Target, RNA polymerase subunit sigma-24 from Verrucomicrobiota: MSNEGEMFPQTRWSQLARLKAGDETEKREVLGTLYQLYRKPVLAFLFRRGFAHEKAEDLVQDFFLHSMQHQLFEKADTERGRFRGLMLSALQHYAANAHRHDQAQQRRPAGGFVAADEVIAEGGNPAILGVDHHTPENAFTLSWARTLLTRVVEALERECKTTGKQAHFDIFKRFMLLPILEGAVAPSQRDLALEFGLTEKEVANRLVTARRAYQRLLREEIAQYAADSDEVDAEIRDLFATLSGPA

Starting minibinder: SRAARRAARRRRIERRMSRLASRYLSPRAARRFERLLDDLLDTDDDFTVEDADSFFEIYMGLARL

The predicted pose of the binder on its target:
């Protein structure tokens, strides 16, 4: 009976380990997932930095290509802080260099983030107008939080579907998602019981199950890019601090 | 008594969640949240402060999508 194998972690719970040690196929899969998680946060950062829309889209692609070429993601290290922080720091440096190149060349944007310019046409910095309270860094973090939670809801739906728990997700959606996202009056648990052919206690139990799965999936999603459980806890605290701030 | 402790716990949950909702949610979202919370409290006598905190965290996150 081997006790040493059972004392080792049986699952890798960081995509960073796959990126560091995997073959080319594994690395490509992880990089694709990182792109899906961070594409929108990077774009949000660049918009708030003042880049025109078409330029910002080009810079997103260039940033990820540059990061791959310099193995930024493979060099992530638990002693250097959290992966999201490393990403943001690299993005700050990248954007500063891109801005200097634009100024030196005096190039006109080919078509861009014109909405910010139009808003400030009457003499102002967007911060002075109060239209946008987010720094580039705050916009990055808020976009990351929204992308993460969207992925968690999608993961909850997939898990419920594949485990024969479609009703659990449907009840969670009717009770929580649709009222929040669409502003509709939520059905009561009694209404849901009648609709689904369940007792009120069975509806309540399905809501408990769905909430627990949501919280577990949130931790699992964050853990894919965290070095250890302390970092997962820290990322969760940052997530909710971000979501508690001004809209 | 056990019934008195359940009632005290419910009142504690209600005060805590009202403060969180008023601090972090718009008035409209806070009213929706409190209606949902009341329904959960009415159907589960064993609903804990931890359950309420979890529910608020999920609600607030979804409200920001």
């Amino acid at each position: 009976m081997s006790n040493e194998g059972e004392m080792f972690p049986q699952t890798r719970w960081s995509q960073l380990a796959r990126l560091k040690a995997g073959d080319e196929t594994e690395k490509r899969e992880v990089l694709g997932t990182l792109y899906q998680l961070y594409r929108k946060p990077v774009l949000a950062f660049l918009f708030r930095r003042g880049f025109a829309h078409e330029k910002a889209e080009d810079l997103v692609q260039d940033f990820f290509l540059h990061s791959m070429q310099h193995q930024l993601f493979e060099k992530a290290d638990t002693e250097r802080g959290r992966f999201r922080g490393l990403m943001l720091s690299a993005l700050q440096h990248y954007a500063a260099n891109a801005h200097r190149h634009d100024q030196a060349q005096q190039r006109r944007p080919a078509g861009g983030f014109v909405a910010a310019d139009e808003v400030i046409a009457e003499g102002g910095n967007p911060a002075i107008l109060g239209v946008d309270h987010h720094t580039p860094e705050n916009a990055f973090t808020l976009s990351w939080a929204r992308t993460l939670l969207t992925r968690v809801v999608e993961a909850l739906e997939r898990e419920c579907k594949t485990t024969g728990k479609q009703a659990h997700f449907d009840i969670f959606k009717r009770f929580m998602l649709l009222p929040i996202l669409e502003g509709a009056v939520a059905p009561s648990q009694r209404d849901l019981a009648l609709e689904f052919g369940l007792t009120e206690k069975e509806v309540a139990n399905r809501l408990v199950t769905a909430r627990r799965a949501y919280q577990r999936l949130l931790r699992e999603e964050i853990a894919q890019y965290a070095a250890d459980s302390d970092e997962v806890d820290a990322e969760i605290r940052d997530l909710f601090a971000t979501l508690s701030g001004p809209a | 008594s056990r019934a008195a402790r359940r009632a005290a716990r419910r009142r504690r949950i209600e005060r805590r969640m009202s403060r969180l909702a008023s601090r972090y949610l718009s008035p409209r979202a806070a009213r929706r949240f409190e209606r949902l919370l009341d329904d959960l409290l009415d159907t589960d006598d064993d609903f804990t402060v931890e359950d309420a905190d979890s529910f608020f965290e999920i609600y607030m996150g979804l409200a920001r999508l």

All structures and effects on binding described here were computed, and none was measured.

## Design 1: Glu57→Asp

Glu57→Asp, in the binder's third helix, was predicted to be deleterious. Both side chains rested against the target's Phe240. Aspartate keeps the charge with a shorter reach, but the unchanged contact did not explain the loss. The starting sequence remained the working design.

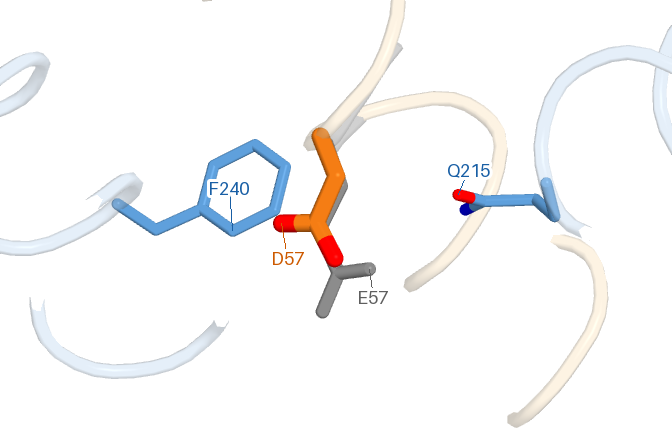
Glu57→Asp near the target's Gln215 and Phe240, with the old side chain gray, the new one orange and target residues blue. Throughout, dashed lines are the polar contacts of just the one model drawn; a bond that most other predictions lack is treated as absent in the text.

## Design 2: Ser54→Leu

Ser54→Leu, also in helix 3, had a strongly deleterious predicted effect. Serine had hydrogen-bonded to the target's Gln215, whereas the leucine variant could not be placed reliably on the target. Leucine has no hydroxyl and takes up more room, and either difference may have mattered.

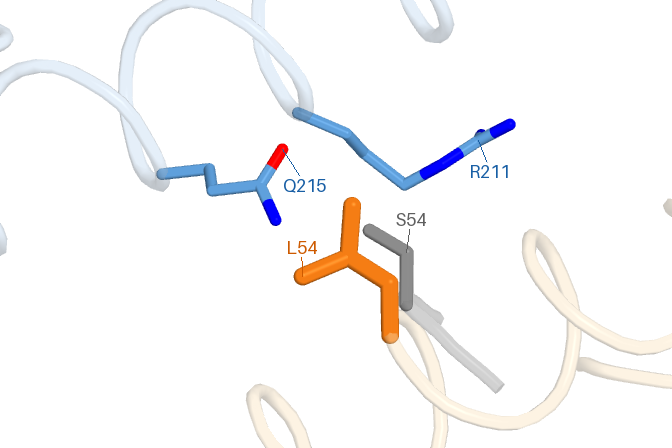
Ser54→Leu beside the target's Arg211 and Gln215.

## Design 3: Phe47→Glu

The loop edit Phe47→Glu was predicted to be deleterious. Phenylalanine had only grazed the target's Arg211. Glutamate lay against the target's Val208 and formed a salt bridge with Arg212, while the binder's Asp51 paired with Arg211.

In helix 2, however, the binder's Leu36 moved from the target's Phe175 to Pro179, and the binder's Asp39 lost its contact with Ser188 and its hydrogen bond to the Gln189 backbone. The new charge pairs apparently did not make up for this rearrangement.

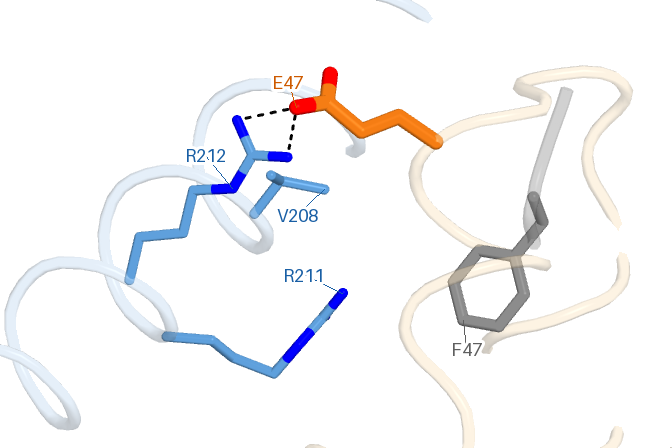
Phe47→Glu with the target's Val208, Arg211 and Arg212.

## Design 4: Met60→His

Met60→His, in helix 3, was predicted to be beneficial. Methionine had leaned on the target's Ser244. Histidine kept that contact, extended it to Leu243 and hydrogen-bonded to the Leu243 backbone. Its ring offers both a flat packing surface and a hydrogen bond donor, a combination that probably suited this site. This became the working design.

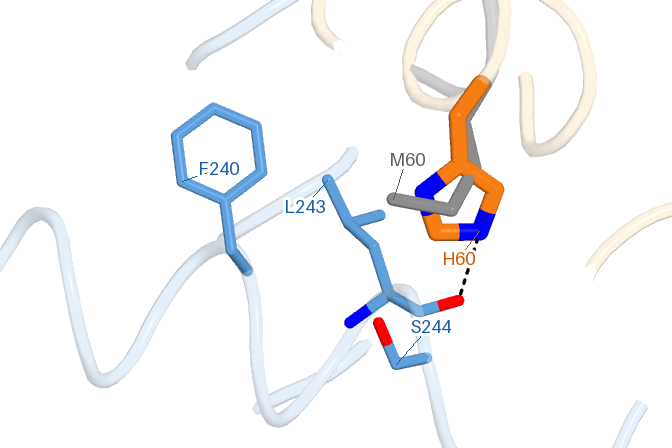
Met60→His with the target's Phe240, Leu243 and Ser244.

## Design 5: Ile58→Phe

The prediction for Ile58→Phe was strongly deleterious. In the middle of helix 3, isoleucine had nestled among the target's Phe172, Met176, Arg211, Tyr214 and Gln215. With phenylalanine, no dependable binding arrangement emerged. A site so closely surrounded may have had no room for a rigid aromatic ring.

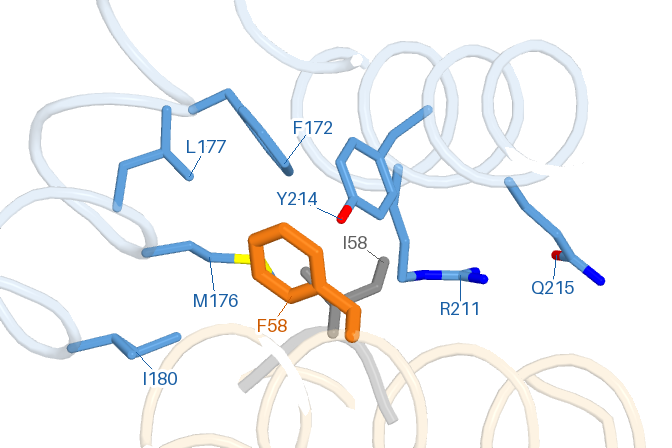
Ile58→Phe among the target's Phe172, Met176, Arg211, Tyr214 and Gln215.

## Design 6: Asp39→Arg

In helix 2, Asp39→Arg was predicted to be deleterious. Aspartate had sat against the target's Ser188 and Gln189, hydrogen-bonding with both the backbone and side chain of Gln189. Arginine instead touched the target's Phe175 and bonded to the backbone of Ala186 and Pro187. A short acceptor seemed to fit this loop and the adjoining helix better than a long, positively charged donor.

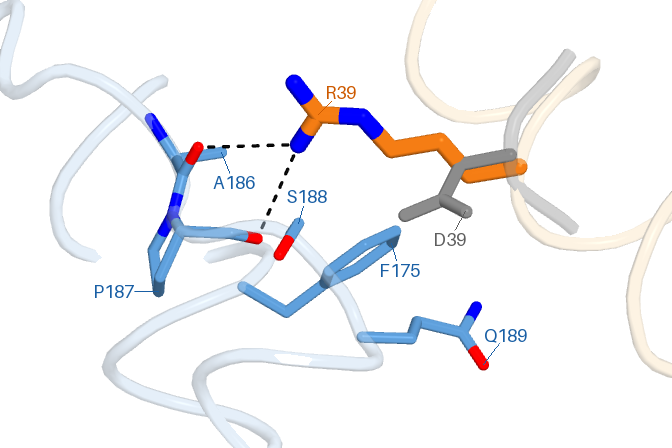
Asp39→Arg near the target's Phe175 and the stretch from Ala186 to Gln189.

## Design 7: His60→Gln

His60→Gln was deleterious in the prediction. Glutamine hydrogen-bonded to the target's Ser244, but gave up histidine's bond to the Leu243 backbone and its packing against both residues. Together with the methionine comparison, this suggested that neither a greasy nor a polar flexible chain could match the ring. His60 stayed.

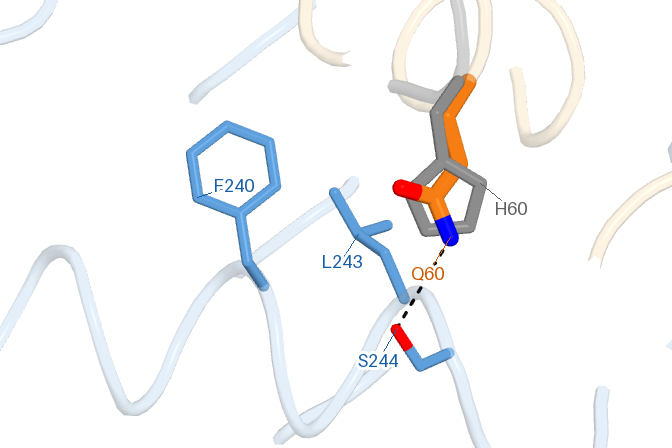
His60→Gln with the target's Phe240, Leu243 and Ser244.

## Design 8: Glu57→Gly

A large deleterious effect was predicted for Glu57→Gly. In the working design, glutamate lay against the target's Phe240 and also hydrogen-bonded to Gln215. The glycine variant yielded no trustworthy complex. Glycine removes the side chain and favors helices poorly, so it may have both stripped away contacts and loosened helix 3.

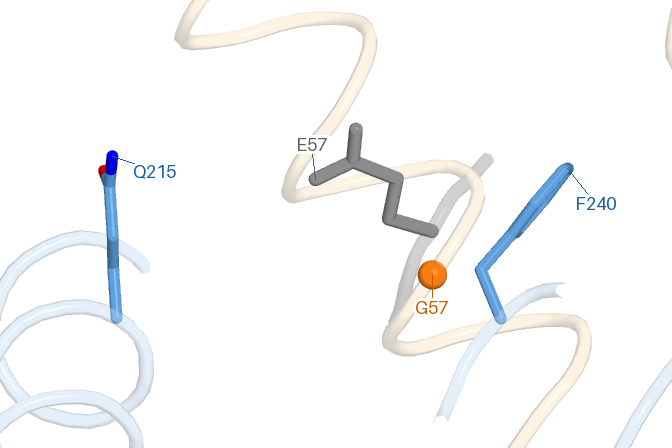
Glu57→Gly near the target's Gln215 and Phe240.

## Design 9: Leu40→Phe/Phe55→Leu

Leu40→Phe/Phe55→Leu, spanning helices 2 and 3, was predicted to be strongly deleterious. Binder position 40 exchanged the target's Phe175 for Leu207, while position 55 kept its contact with Met176 and added Arg211. The binder's Asp39 lost Ser188 and its hydrogen bonds involving backbone at Gln189. The larger ring at 40 may have displaced helix 2, but the two edits could not be judged separately.

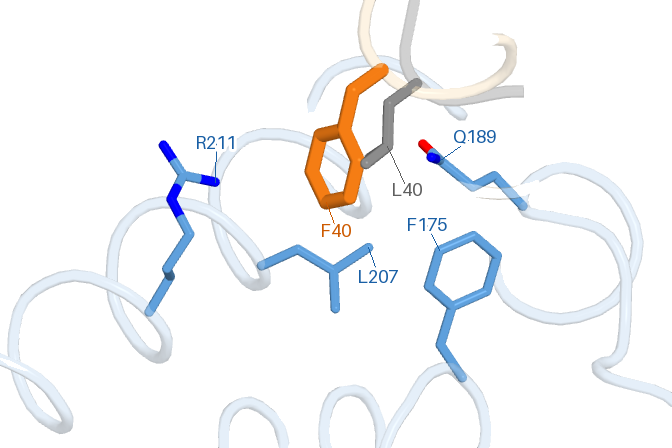
The Leu40→Phe edit with the target's Phe175, Gln189, Leu207 and Arg211.

## Design 10: Phe55→Ile/Tyr59→Arg

For Phe55→Ile/Tyr59→Arg, the predicted effect was strongly deleterious. These aromatic residues, a turn apart in helix 3, had covered the target's Met176 and Ile180, respectively. The variant's position on the target was left uncertain. Removing both rings and putting a charge beside a hydrophobic patch plausibly spoiled the fit, though neither edit could be singled out.

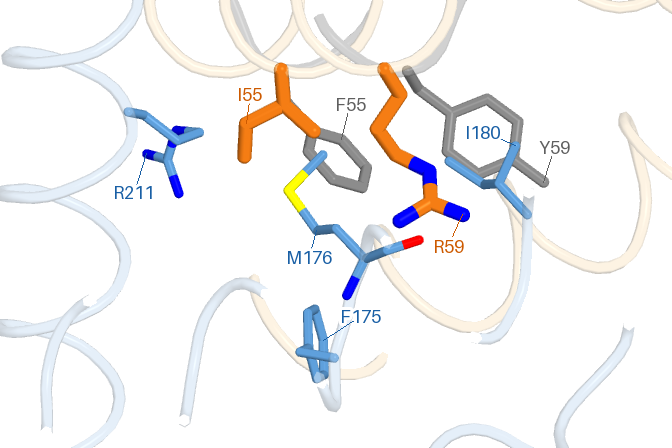
Phe55→Ile/Tyr59→Arg laid onto the earlier design's pose, with the target's Phe175, Met176, Ile180 and Arg211.

## Design 11: Thr43→His

A beneficial effect was predicted for Thr43→His, in helix 2. Threonine had touched and hydrogen-bonded to the target's Gln189. Histidine still lay against Gln189 but also reached Glu200, packing against it and making its hydrogen bond there instead. The longer side chain probably helped by spanning these polar residues and offering a donor to the carboxylate. The working design now carried His43 and His60.

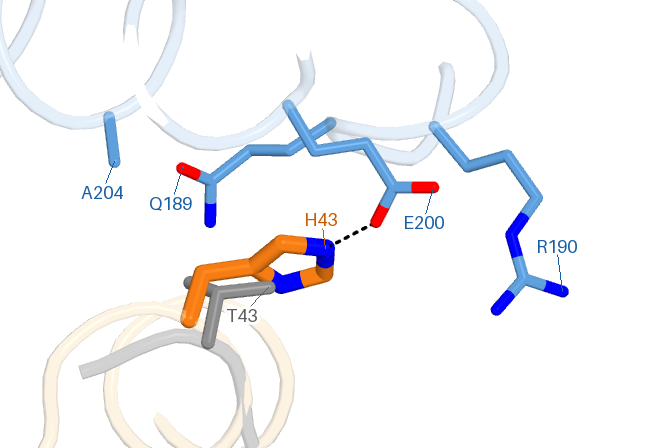
Thr43→His with the target's Gln189, Arg190, Glu200 and Ala204.

## Design 12: Arg64→Ser

Near the end of helix 3, Arg64→Ser was predicted to be about neutral. Arginine had hydrogen-bonded to the target's backbone at Leu243, Gly245 and Pro246, but also brought a positive charge close to the target's Arg146. Serine shed those bonds and that charge, while keeping the packing on Leu243 and the bond from its own backbone to Arg146. Lost bonding and relieved repulsion may have roughly cancelled. The working design kept Arg64.

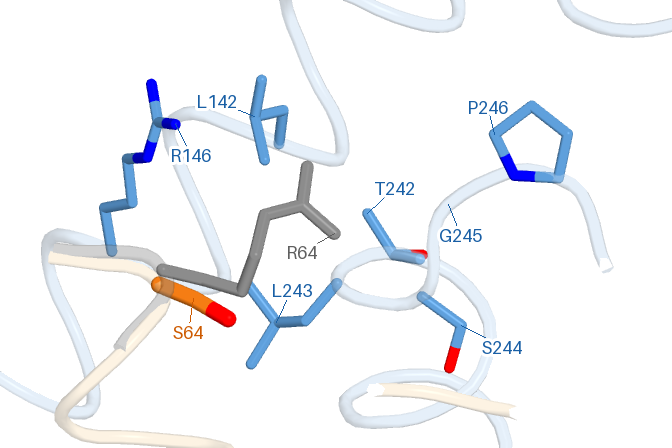
Arg64→Ser beside the target's Arg146 and the stretch from Thr242 to Pro246.

## Design 13: Asp44→Gln/Tyr59→Phe

Asp44→Gln/Tyr59→Phe was predicted to be deleterious. In the binder's loop, Asp44 had only brushed the target's Val208, whereas glutamine hydrogen-bonded to the Ala204 backbone. At binder position 59, phenylalanine retained the target's Ile180 but lost Met176. The binder's Arg32 also gained a bond to the backbone of the target's Pro179. Added hydrogen bonds thus did not ensure a better prediction, and this design alone could not show which edit was costly.

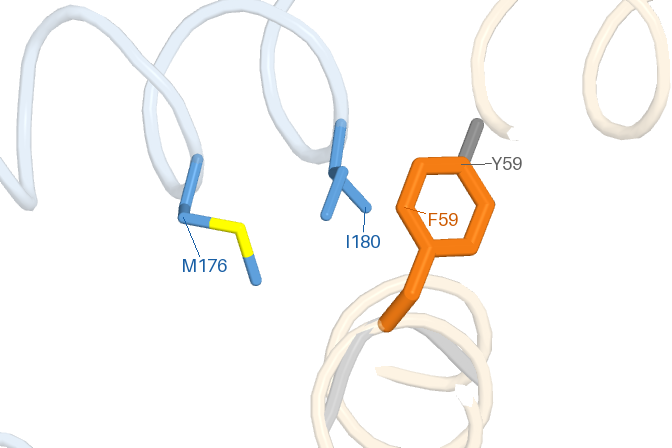
The Tyr59→Phe edit with the target's Met176 and Ile180.

## Design 14: Asp39→His/Leu40→Phe

The adjacent edits Asp39→His/Leu40→Phe were strongly deleterious in the prediction. His39 kept a hydrogen bond to the target's Gln189 but now packed against Ala204 and Leu207. Phe40 left the target's Phe175 for Leu207, Val208 and Arg211, and the binder's His43 lost both Gln189 and Glu200.

Helix 2 appeared to have shifted across the target. Both designs containing Phe40 disturbed its contacts around Gln189, which cast suspicion on that ring, although it was never tested alone.

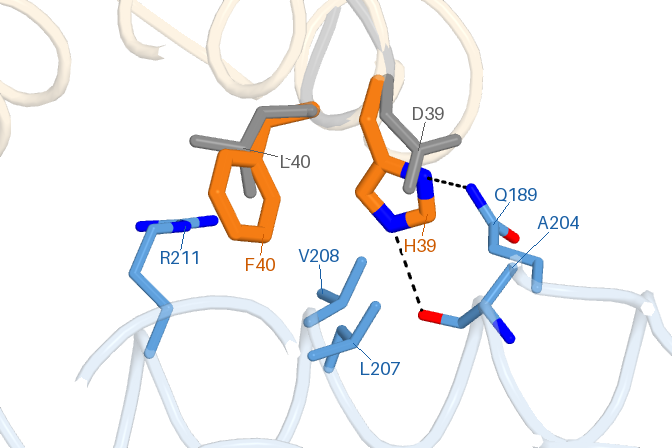
Asp39→His/Leu40→Phe, with the old binder laid onto the new pose, near the target's Gln189, Ala204, Leu207, Val208 and Arg211.

## Design 15: Tyr59→Phe

On its own, Tyr59→Phe was predicted to be roughly neutral. The ring again stayed on the target's Ile180 and lost Met176, and the binder's Asp39 dropped a hydrogen bond to the target's Gln189. The tyrosine hydroxyl therefore seemed dispensable, and the loss in design 13 more likely came from Asp44→Gln or from the pairing. Tyr59 was retained.

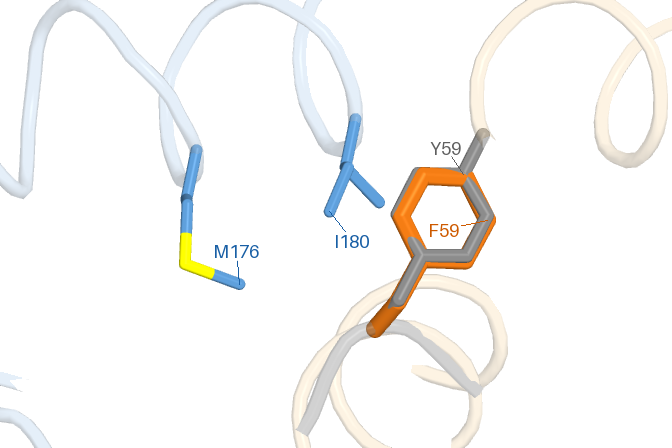
Tyr59→Phe next to the target's Met176 and Ile180.

## Design 16: Ile58→Trp

Ile58→Trp was predicted to be strongly deleterious. As with phenylalanine, no reliable complex was obtained once isoleucine was replaced in the pocket formed by the target's Phe172, Met176, Arg211, Tyr214 and Gln215. Both results suggested that hydrophobicity was not enough here and that the side chain also had to be compact.

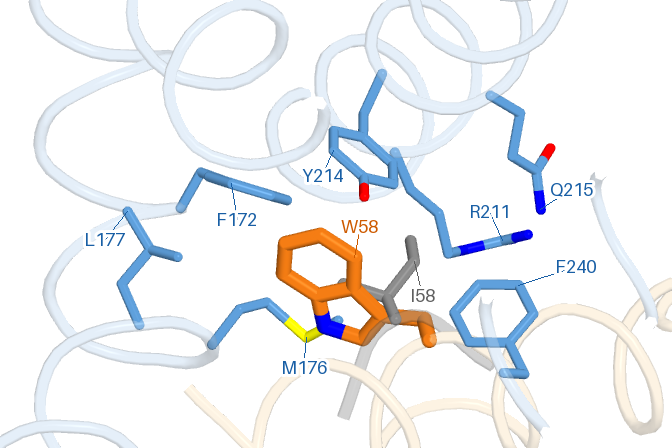
Ile58→Trp among the target's Phe172, Met176, Arg211, Tyr214 and Gln215.

## Design 17: Glu57→Asp

Repeated on the current working design, Glu57→Asp was predicted to be about neutral. Either acid lay against the target's Phe240, just as in design 1, so the contacts did not explain the different outcomes. An edit's effect can depend on the surrounding sequence, but aspartate offered no advantage in either setting, and Glu57 stayed.

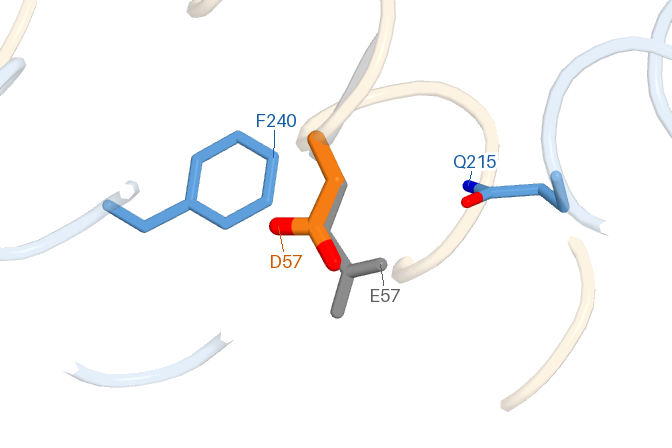
Glu57→Asp with the target's Gln215 and Phe240.

## Design 18: Leu40→Thr/Arg64→Ser

Leu40→Thr/Arg64→Ser was predicted to be beneficial. Leucine had packed against the target's Phe175, while the smaller threonine only skimmed Phe175, Gln189 and Arg211. Ser64 again removed the charge near the target's Arg146, along with arginine's bonds to the target backbone. The binder's Leu36 gained contact with the target's Met176, and the binder's Asp39 lost some of its hydrogen bonding to Gln189.

Since Arg64→Ser alone had been about neutral, the gain probably came from Thr40 or from the combination. A smaller residue at 40 may have let helix 2 settle more comfortably. Both edits entered the working design.

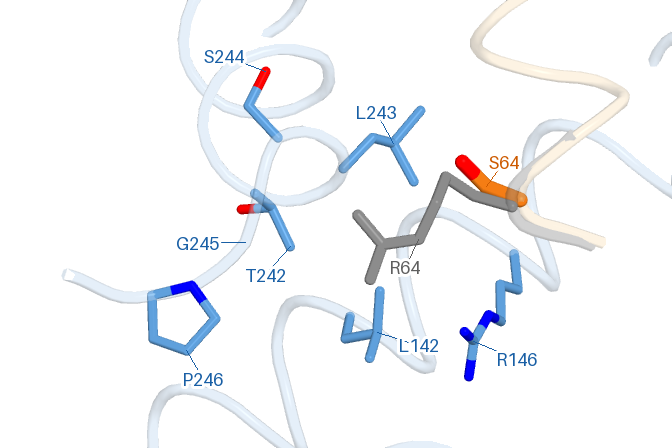
The Arg64→Ser edit with the target's Arg146 and the stretch from Thr242 to Pro246.

## The resulting binder

Design 18 was the best overall. It carried Leu40→Thr/Thr43→His/Met60→His/Arg64→Ser, had a confidently modelled interface and was predicted to be a large improvement on the start.

Final sequence: SRAARRAARRRRIERRMSRLASRYLSPRAARRFERLLDDTLDHDDDFTVEDADSFFEIYHGLASL

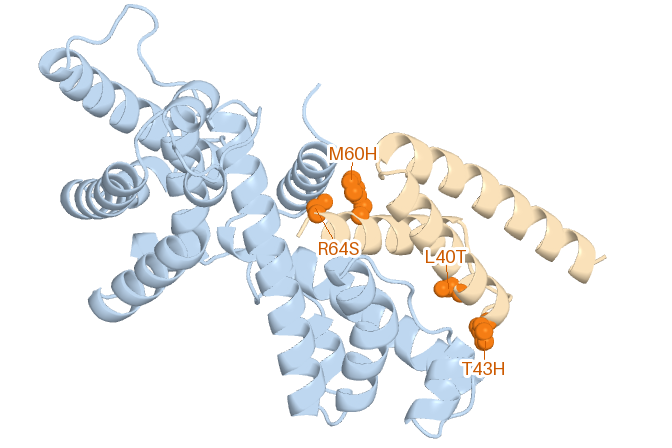
The whole final complex, with the target pale blue, the binder pale orange and the side chains that differ from the start as orange spheres.

## What the predictions favor

On helix 3, the predictions favored a compact hydrophobic residue, Ile58, in the target's pocket of Phe172, Met176, Arg211, Tyr214 and Gln215. Beside it, the binder's Phe55, Tyr59 and Leu62 covered the target's hydrophobic patch of Met176, Leu177 and Ile180, and phenylalanine served about as well at 59. The binder also did best with small, polar Ser54 facing the target's Gln215, Glu57 against Phe240, and His60 against Leu243 and Ser244. Serine sufficed at binder position 64, near the target's Arg146.

On helix 2, the predictions favored short, acidic Asp39 at the target's Ser188 and Gln189, and His43 reaching Glu200. The binder's Leu36 lay on the target's Phe175 and Met176, and small Thr40 was favored at least in the company of Ser64.

They argued against aromatic rings at binder position 58 and probably 40, leucine at 54, glycine at 57, arginine at 39, and replacing the rings at 55 and 59 together. They also disfavored new salt bridges or hydrogen bonds that came with helix 2 shifting away from its contacts around the target's Gln189.